# Side-chain requirements for a nanobody against an archaeal exonuclease domain

Charged side chains and exposed backbone groups are well solvated by water, so a binder that covers them must replace the interactions it takes away. This site presents both: a glutamate-rich helix lies beside a β-strand and its adjoining loop. The target is an exonuclease domain-containing protein from Archaeoglobi, and the binder is a 115-residue nanobody (VHH).

Target sequence: MEGNLRKIQFLSVDLETTGLNQKKDEIIAIGAVPIVGTRIMAGESYYRLLRPEKFKFESMKFHGLDPARLKTANNFSEIAEEVVELLRGKVLVGYAVEIDYGFLKRALKKEGYKLENRRIDVIDFERAVCYILGERPVEKMSLDSLAKKYKIDVSYRHNALADAFITAQIFQFQLLKILKYGIKTINMLFDLLKRVERDRHYHIF

Starting nanobody: QVQLVESGGGLVQAGGSLRLSCAASGFTNPIYSMAWYRQAPGKEREWVAAIYIQSGSLKYADSVKGRFTISRDNAKNTVYLQMNSLKPEDTAVYYCYVSSTYPYWGQGTQVTVSA

Predicted starting complex, target first:
């Protein structure tokens, strides 16, 4: 079966950045957890702290990150090719994933690489799950609220790798649910996501 | 337990050669890349050469292209740096770097190139 969801290589990705402006702000941590079909590949995880180029350390605060480790960390240029290799052939999974994708795309472009991965946001996926189950989605979803819904432990939530792992677990539950409903290929999943997004835009609240 | 053991450093005259080795052991997770960095006294650490495991790609800093060759022995998880046509400006502590889930650094081996 072409595009069988149980054989698709996904990658749960989460970033820490100096801010939300993709043109001015920089990636300071990358966390990634591979997922093959419904199997989370925790032993193949990837975590990097990154030294920012333009960032004055004393003028900004980094939640949960050790300033001394940032100063001695690699810069993005030093790890760009291994990040490309990690991302190659993967469908990216994330919470607010378009933000992180934009940061990665810009940073890799500066290093001469083109990023073209397809993405799934677990927020959009949750809406699709609710749509096929006939459930009303919560209007304001968060990583915490999704983790609580699926009874996922968030007590260790301290860095981008931990958040990528929590997101991977949410995605795993969502994927198992749509498989039971008969959504079996990656194209069927993307078609569902597109249909749910289209129908949401036609609603007047 | 992860260990990186560097060897092959020493004192050599300009124009000479040295071969550095770094034996990596104790890795239970995949290795994504292996590299050499160097740091001269009073200078910042600089990247020298890398091998990327999935692609087999090799990359070199401009200052060492054509003189240095990185290679590895897959069976032993050992990375090498063949350094030819050595110059006094190549004098530094050379560090092995292995990228897995986390980055790992060796303790360093001194290379000294005399005029």
């Amino acid at each position: 079966m072409e595009g069988n969801l149980r054989k698709i290589q996904f990658l749960s990705v989460d970033l820490e950045t100096t801010g939300l402006n993709q043109k001015k702000d920089e990636i300071i941590a990358i966390g990634a957890v591979p997922i093959v079909g419904t199997r989370i590949m925790a032993g193949e995880s990837y975590y990097r702290l990154l030294r920012p180029e333009k960032f004055k350390f004393e003028s900004m605060k980094f939640h949960g990150l050790d300033p001394a480790r940032l100063k001695t960390a690699n810069n993005f240029s030093e790890i760009a090719e291994e990040v490309v290799e990690l991302l190659r052939g993967k469908v990216l999974v994330g919470y607010a994933v378009e933000i992180d994708y934009g940061f990665l795309k810009r940073a890799l472009k500066k290093e001469g690489y083109k990023l073209e991965n397809r993405r799934i946001d677990v927020i959009d996926f949750e809406r699709a799950v609710c749509y096929i189950l006939g459930e009303r989605p919560v209007e304001k979803m968060s990583l915490d609220s999704l983790a609580k819904k699926y009874k996922i432990d968030v007590s260790y939530r301290h860095n981008a790798l931990a958040d990528a792992f929590i997101t991977a677990q949410i995605f795993q539950f969502q994927l198992l649910k749509i498989l039971k409903y008969g959504i079996k290929t990656i194209n069927m999943l993307f078609d569902l996501l597109k249909r749910v997004e289209r129908d949401r835009h036609y609603h007047i609240f | 337990q992860v260990q990186l053991v560097e060897s092959g450093g020493g004192l050599v005259q300009a124009g000479g050669s040295l071969r550095l080795s770094c034996a990596a052991s104790g890795f239970t997770n995949p290795i994504y890349s292996m590299a050499w960095y160097r740091q001269a006294p009073g200078k910042e650490r600089e990247w020298v050469a890398a091998i990327y495991i999935q692609s087999g790609s090799l990359k070199y800093a401009d200052s060492v292209k054509g003189r240095f060759t990185i290679s590895r022995d897959n069976a032993k998880n050992t990375v090498y740096l063949q350094m030819n046509s050595l110059k006094p400006e190549d004098t530094a502590v050379y560090y092995c770097y292995v990228s897995s889930t986390y980055p790992y650094w060796g303790q360093g081996t001194q290379v000294t190139v005399s005029a």

Numbering is sequential along each chain and follows no antibody scheme. All structures and outcomes here are computed predictions, with no measured affinities behind them. Each trial makes one edit to the current lead, initially the starting nanobody, and is compared with that lead.

## CDR2 and the acidic helix

Trial 1 introduces S57K in CDR2, and the design ranks better. The serine hydrogen-bonds to target E81, whereas the lysine lies against that glutamate and forms a salt bridge with it. A long, positively charged side chain plausibly suits this acidic helix by supplying both charge pairing and contact along its length. S57K is carried forward.

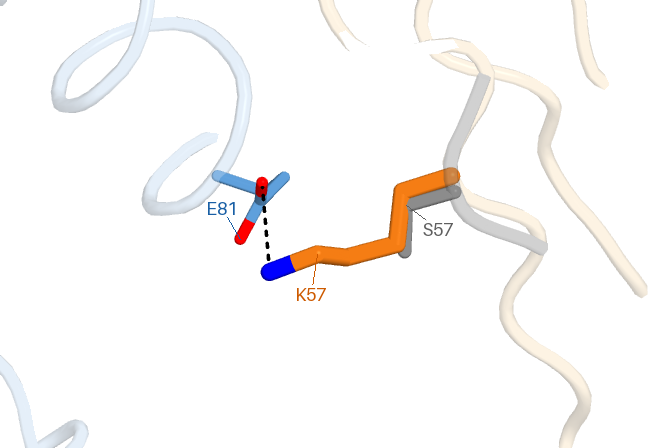
S57K beside target E81, with the old side chain in gray, the new one in orange and target residues in blue, as in all close-ups. These views use one predicted model apiece and draw its polar contacts as dashes; a bond that most other predictions lack is treated as absent in the text.

## CDR1 and CDR3 along the loop and strand

With Y32F in CDR1, trial 2 leaves predicted binding essentially unchanged. In the current lead, the tyrosine rests against target Y46 and hydrogen-bonds to the backbone of E44 and S45. Phenylalanine keeps the ring contact but has no hydroxyl for those bonds, which suggests that they add little net benefit. The lead retains Y32.

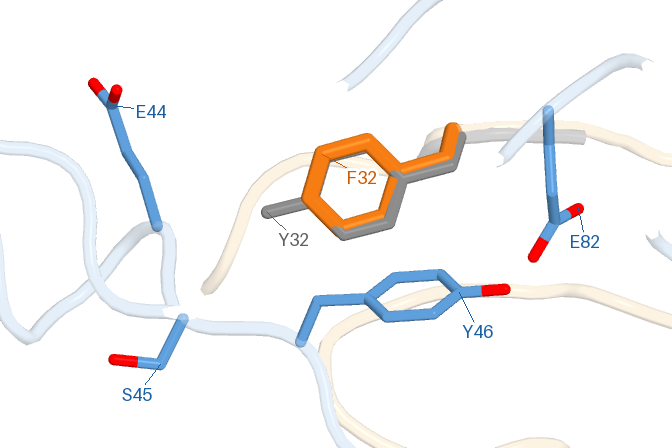
Y32F with target E44, S45, Y46 and E82.

Trial 3, S100G in CDR3, scores below the current lead. Both residues hydrogen-bond through their backbone to target R48. Elsewhere, binder Y32 loses its bond to the target S45 backbone, although trial 2 suggests that this bond is dispensable. The contacts therefore explain little; glycine may make the loop more flexible and costlier to order. Serine stays.

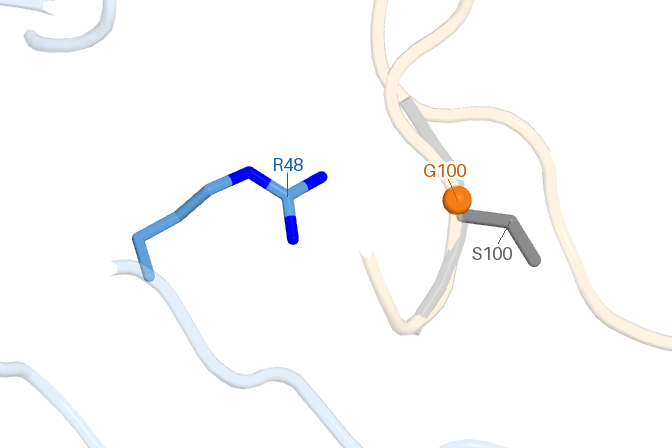
S100G with target R48.

In trial 4, the CDR1 edit P30I improves predicted binding. Isoleucine preserves the proline's contact with target E44 and adds a backbone-to-backbone hydrogen bond with G43. Unlike proline, it has an amide NH and leaves the backbone freer to adjust, either of which could help CDR1 fit the target loop. Binder Y32 also gains contact with target E82 and L86 while giving up its bond to the S45 backbone, and binder T101 gains a hydrogen bond to S45. P30I joins S57K in the current lead.

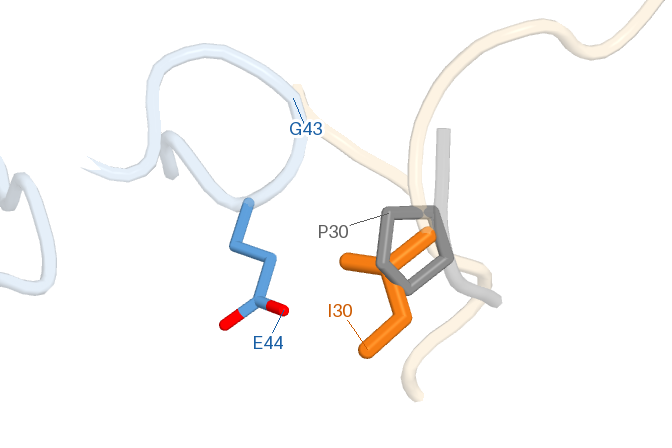
P30I with target G43 and E44.

Y102F, the CDR3 edit of trial 5, ranks level with the current lead. Either ring sits against Y47 on the target strand, so the hydroxyl appears unnecessary. A hydrogen bond also appears between binder K59 and target Y113, without a clear benefit. The edit is not kept.

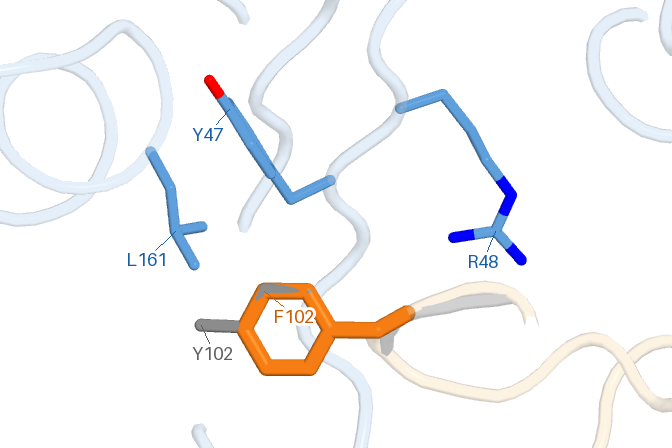
Y102F with target Y47, R48 and L161.

Trial 6 tests N29H in CDR1 and scores about the same as the lead. Histidine touches target G43 just as asparagine does. Glycine offers no side chain to complement, which may be why the two polar residues serve equally well. N29 remains.

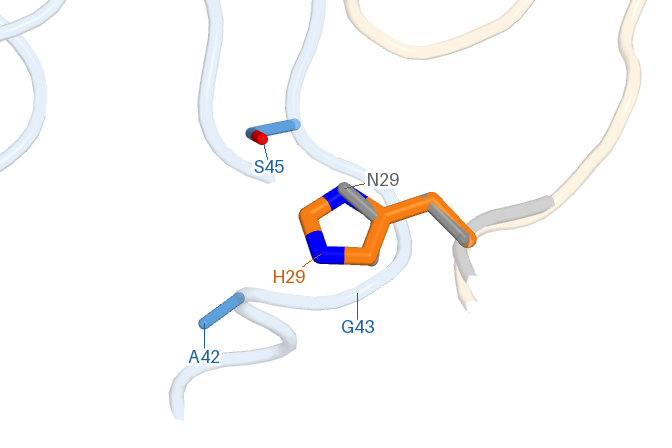
N29H with target A42, G43 and S45.

## The base of CDR3 near target N74

Trial 7 places Y97K in CDR3, and predicted binding is much weaker. Lysine retains the tyrosine's hydrogen bond to target N74 and adds a salt bridge with E78, but binder S99 loses its hydrogen bond to target R48. A positive charge near that arginine may disturb its polar network or be costly to bury. A new salt bridge is thus no guarantee of improvement, and the edit is discarded.

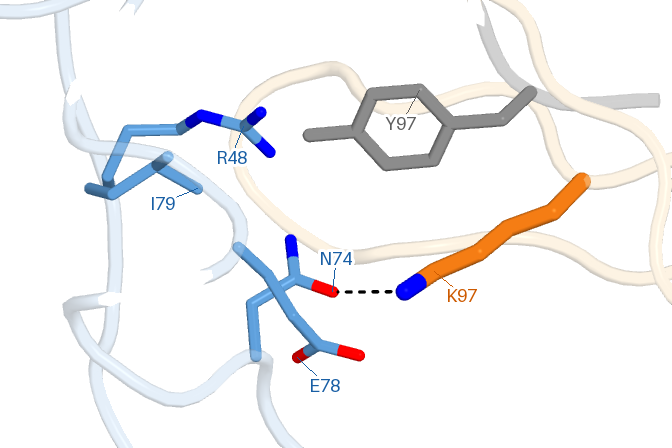
Y97K with target R48, N74, E78 and I79.

At the same position, Y97N in trial 8 ranks about even with the current lead. The shorter asparagine gives up the bond to target N74 and makes no persistent contact with the target. Neither the ring nor that bond seems essential, so the preceding penalty more likely comes from introducing lysine than from removing tyrosine. The lead keeps Y97.

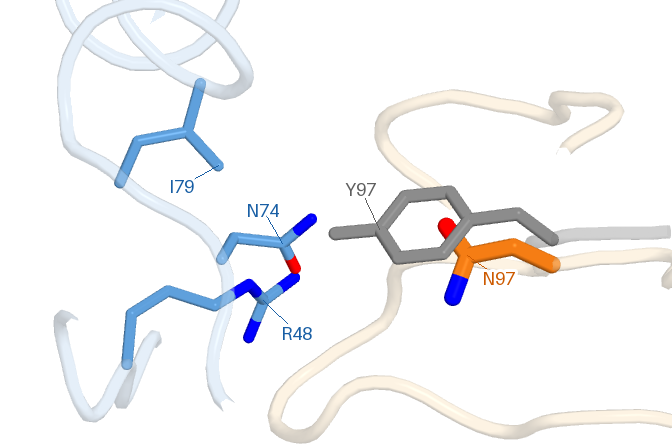
Y97N with target R48, N74 and I79.

## Where the strand meets the helix

The CDR3 edit S99D in trial 9 ranks far lower. Serine hydrogen-bonds to both target R48 and E82, linking the strand to the helix. With aspartate, the nanobody is modelled in a different pose, where the new residue hydrogen-bonds to target Y131 and forms a salt bridge against R195. A hydroxyl can both donate and accept hydrogen bonds, whereas a carboxylate only accepts them and would repel E82, which may make the original pose unfavorable. S99 is retained.

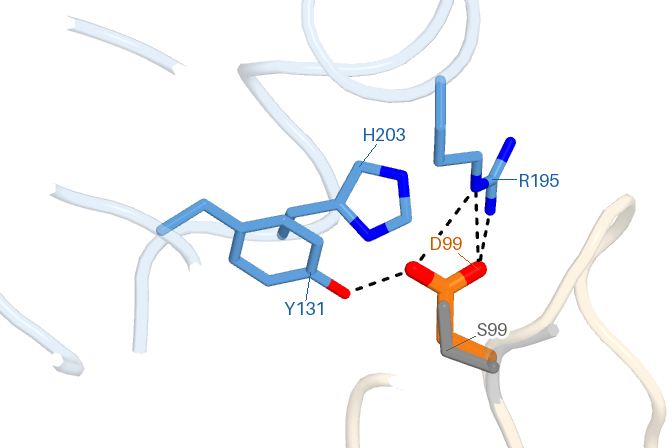
S99D with target Y131, R195 and H203, the old binder superimposed on the new pose.

Trial 10 makes the CDR3 edit T101N, and predicted binding is greatly reduced. Threonine nestles against target S45 and hydrogen-bonds to its side chain and backbone, while its own backbone bonds to Y47 and R48. Asparagine keeps the bonds to Y47 and R48 but loses all contact with S45, and a new bond from binder N29 to the target G43 backbone does not compensate. Asparagine also lacks the β-branching that favors an extended backbone, so shape may matter as well as the lost contacts. The edit is dropped.

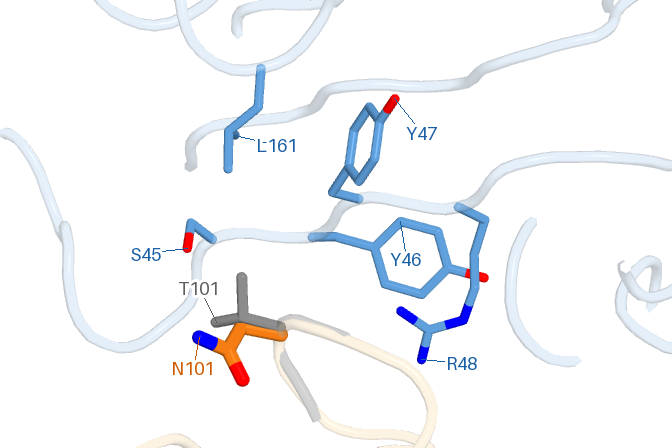
T101N with target S45, Y46, Y47, R48 and L161.

Y52V in CDR2 scores below the current lead in trial 11. The tyrosine spreads across target E81, E82 and E85, whereas valine reaches only E81 and E85. Binder S55 also loses its hydrogen bond to E85. The broad ring probably covers this stretch of helix better and may help position its neighbor. Y52 stays.

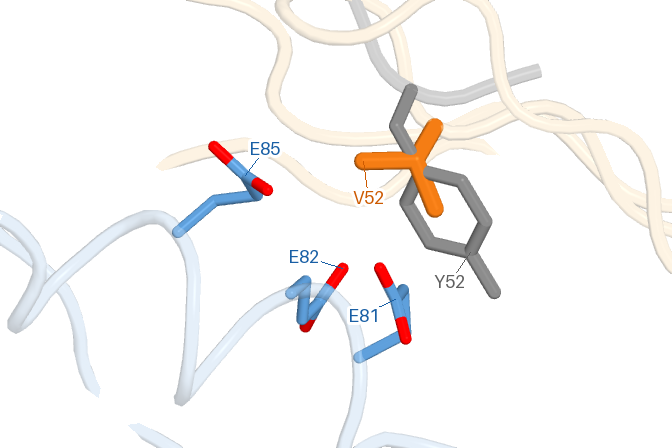
Y52V with target E81, E82 and E85.

In trial 12, S99H in CDR3 gives much weaker predicted binding. Histidine keeps the serine's hydrogen bonds to target R48 and E82, presses against both residues and Y46, and bonds to the Y47 backbone. Binder Q54 gains contact with target E85, and binder Y97 bonds to R48. However, binder S100 and T101 lose their backbone bonds to R48, and P103 loses contact with it. The larger ring appears to gain its own contacts by disrupting the way CDR3 holds the arginine. The edit is rejected.

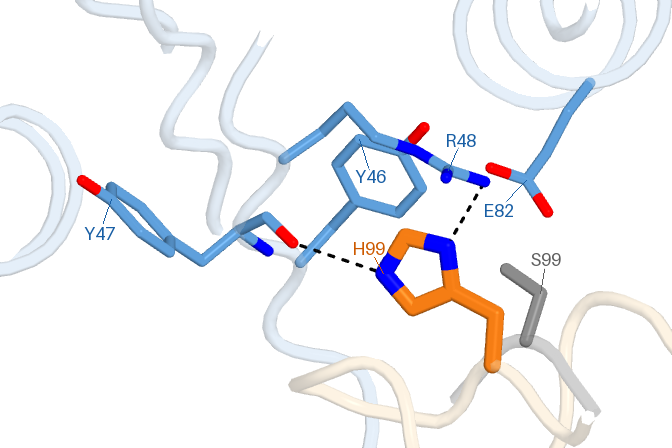
S99H with target Y46, Y47, R48 and E82.

Trial 13, S100Y in CDR3, scores far below the lead. The backbone bond to target R48 survives, but the ring adds no contact. Losses appear elsewhere: binder I30 no longer bonds to target G43, Y52 leaves target E85, and T101 loses a bond to target S45. The added bulk may shift how the loops sit on the target. Together with the glycine result, this suggests a need for a small residue that still restrains the backbone, and S100 is kept.

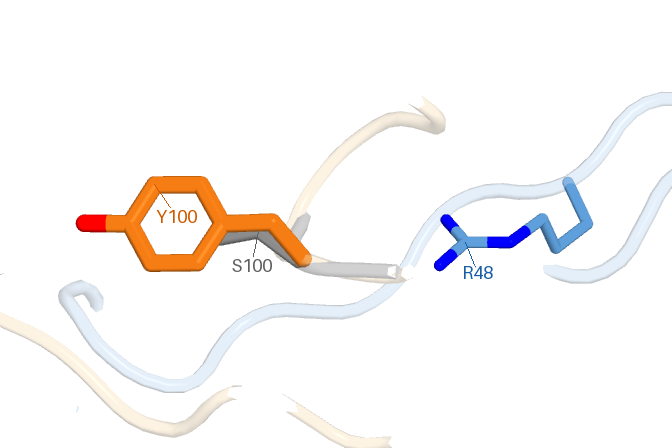
S100Y with target R48.

With S33Y in CDR1, trial 14 ranks much worse. Serine hydrogen-bonds to target E82, but the tyrosine variant cannot be placed reliably on the target, so its contacts cannot be interpreted. One possibility is that the ring is too large for the space beside E82. The lead keeps S33.

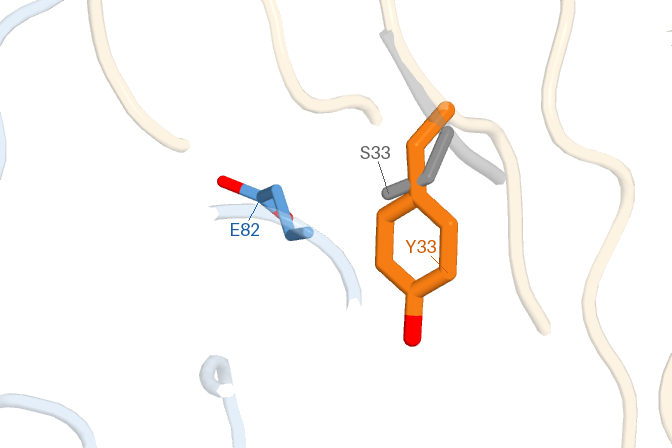
S33Y with target E82.

For T101I in CDR3, trial 15 finds predicted binding about unchanged. Isoleucine loses the hydrogen bonds to target S45 but still lies against it, reaches L161, and preserves the backbone bonds to Y47 and R48. Binder N29 again gains a bond to the target G43 backbone. Asparagine also loses the S45 bonds yet fares far worse, so β-branched shape and close contact seem more important here than the hydroxyl. T101 remains in the lead.

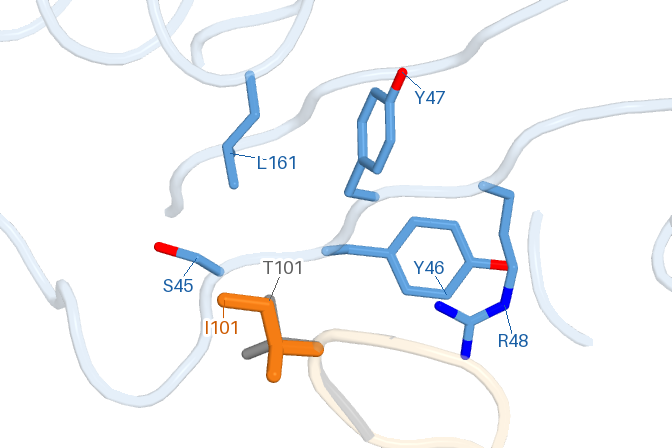
T101I with target S45, Y46, Y47, R48 and L161.

## The resulting interface

The best design overall carries S57K and P30I. It ranks far above the starting nanobody, and its interface is predicted with confidence.

Final nanobody: QVQLVESGGGLVQAGGSLRLSCAASGFTNIIYSMAWYRQAPGKEREWVAAIYIQSGKLKYADSVKGRFTISRDNAKNTVYLQMNSLKPEDTAVYYCYVSSTYPYWGQGTQVTVSA

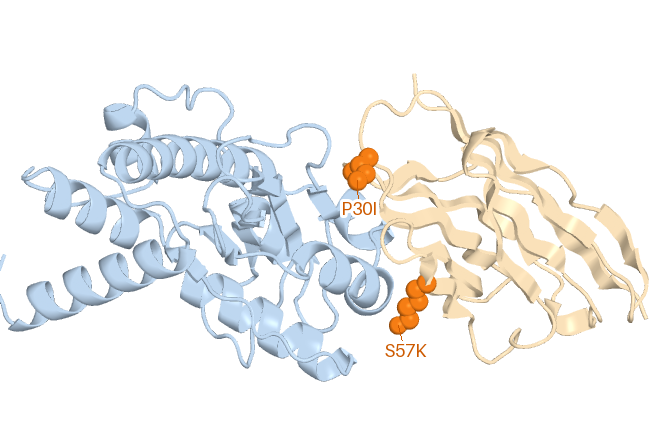
The final complex, with the target in pale blue, the binder in pale orange and the side chains that differ from the start as orange spheres.

## What this target favors

At the center of the site, target R48 and E82 engage binder S33, S99 and the CDR3 backbone. The predictions favor small hydroxyl-bearing residues at binder positions 33 and 99, and serine over glycine or tyrosine at 100. At 101, they favor a β-branched residue, threonine or isoleucine, lying against target S45 while its backbone bonds to Y47 and R48.

Along the acidic helix, the predictions favor lysine at binder position 57 to pair with target E81, and a broad ring at 52 to cover E81, E82 and E85. Beside the target loop, isoleucine is preferred to proline at 30, where it permits backbone pairing with G43. The rings at binder positions 32 and 102 meet target Y46 and Y47 and can be tyrosine or phenylalanine. Position 29 tolerates histidine, and 97 tolerates asparagine.

The predictions disfavor bulky rings at 33, 99 and 100, negative charge at 99, lysine at 97, asparagine at 101 and valine at 52. Above all, they favor preserving the arrangement around target R48 and E82 over adding contacts that disturb it.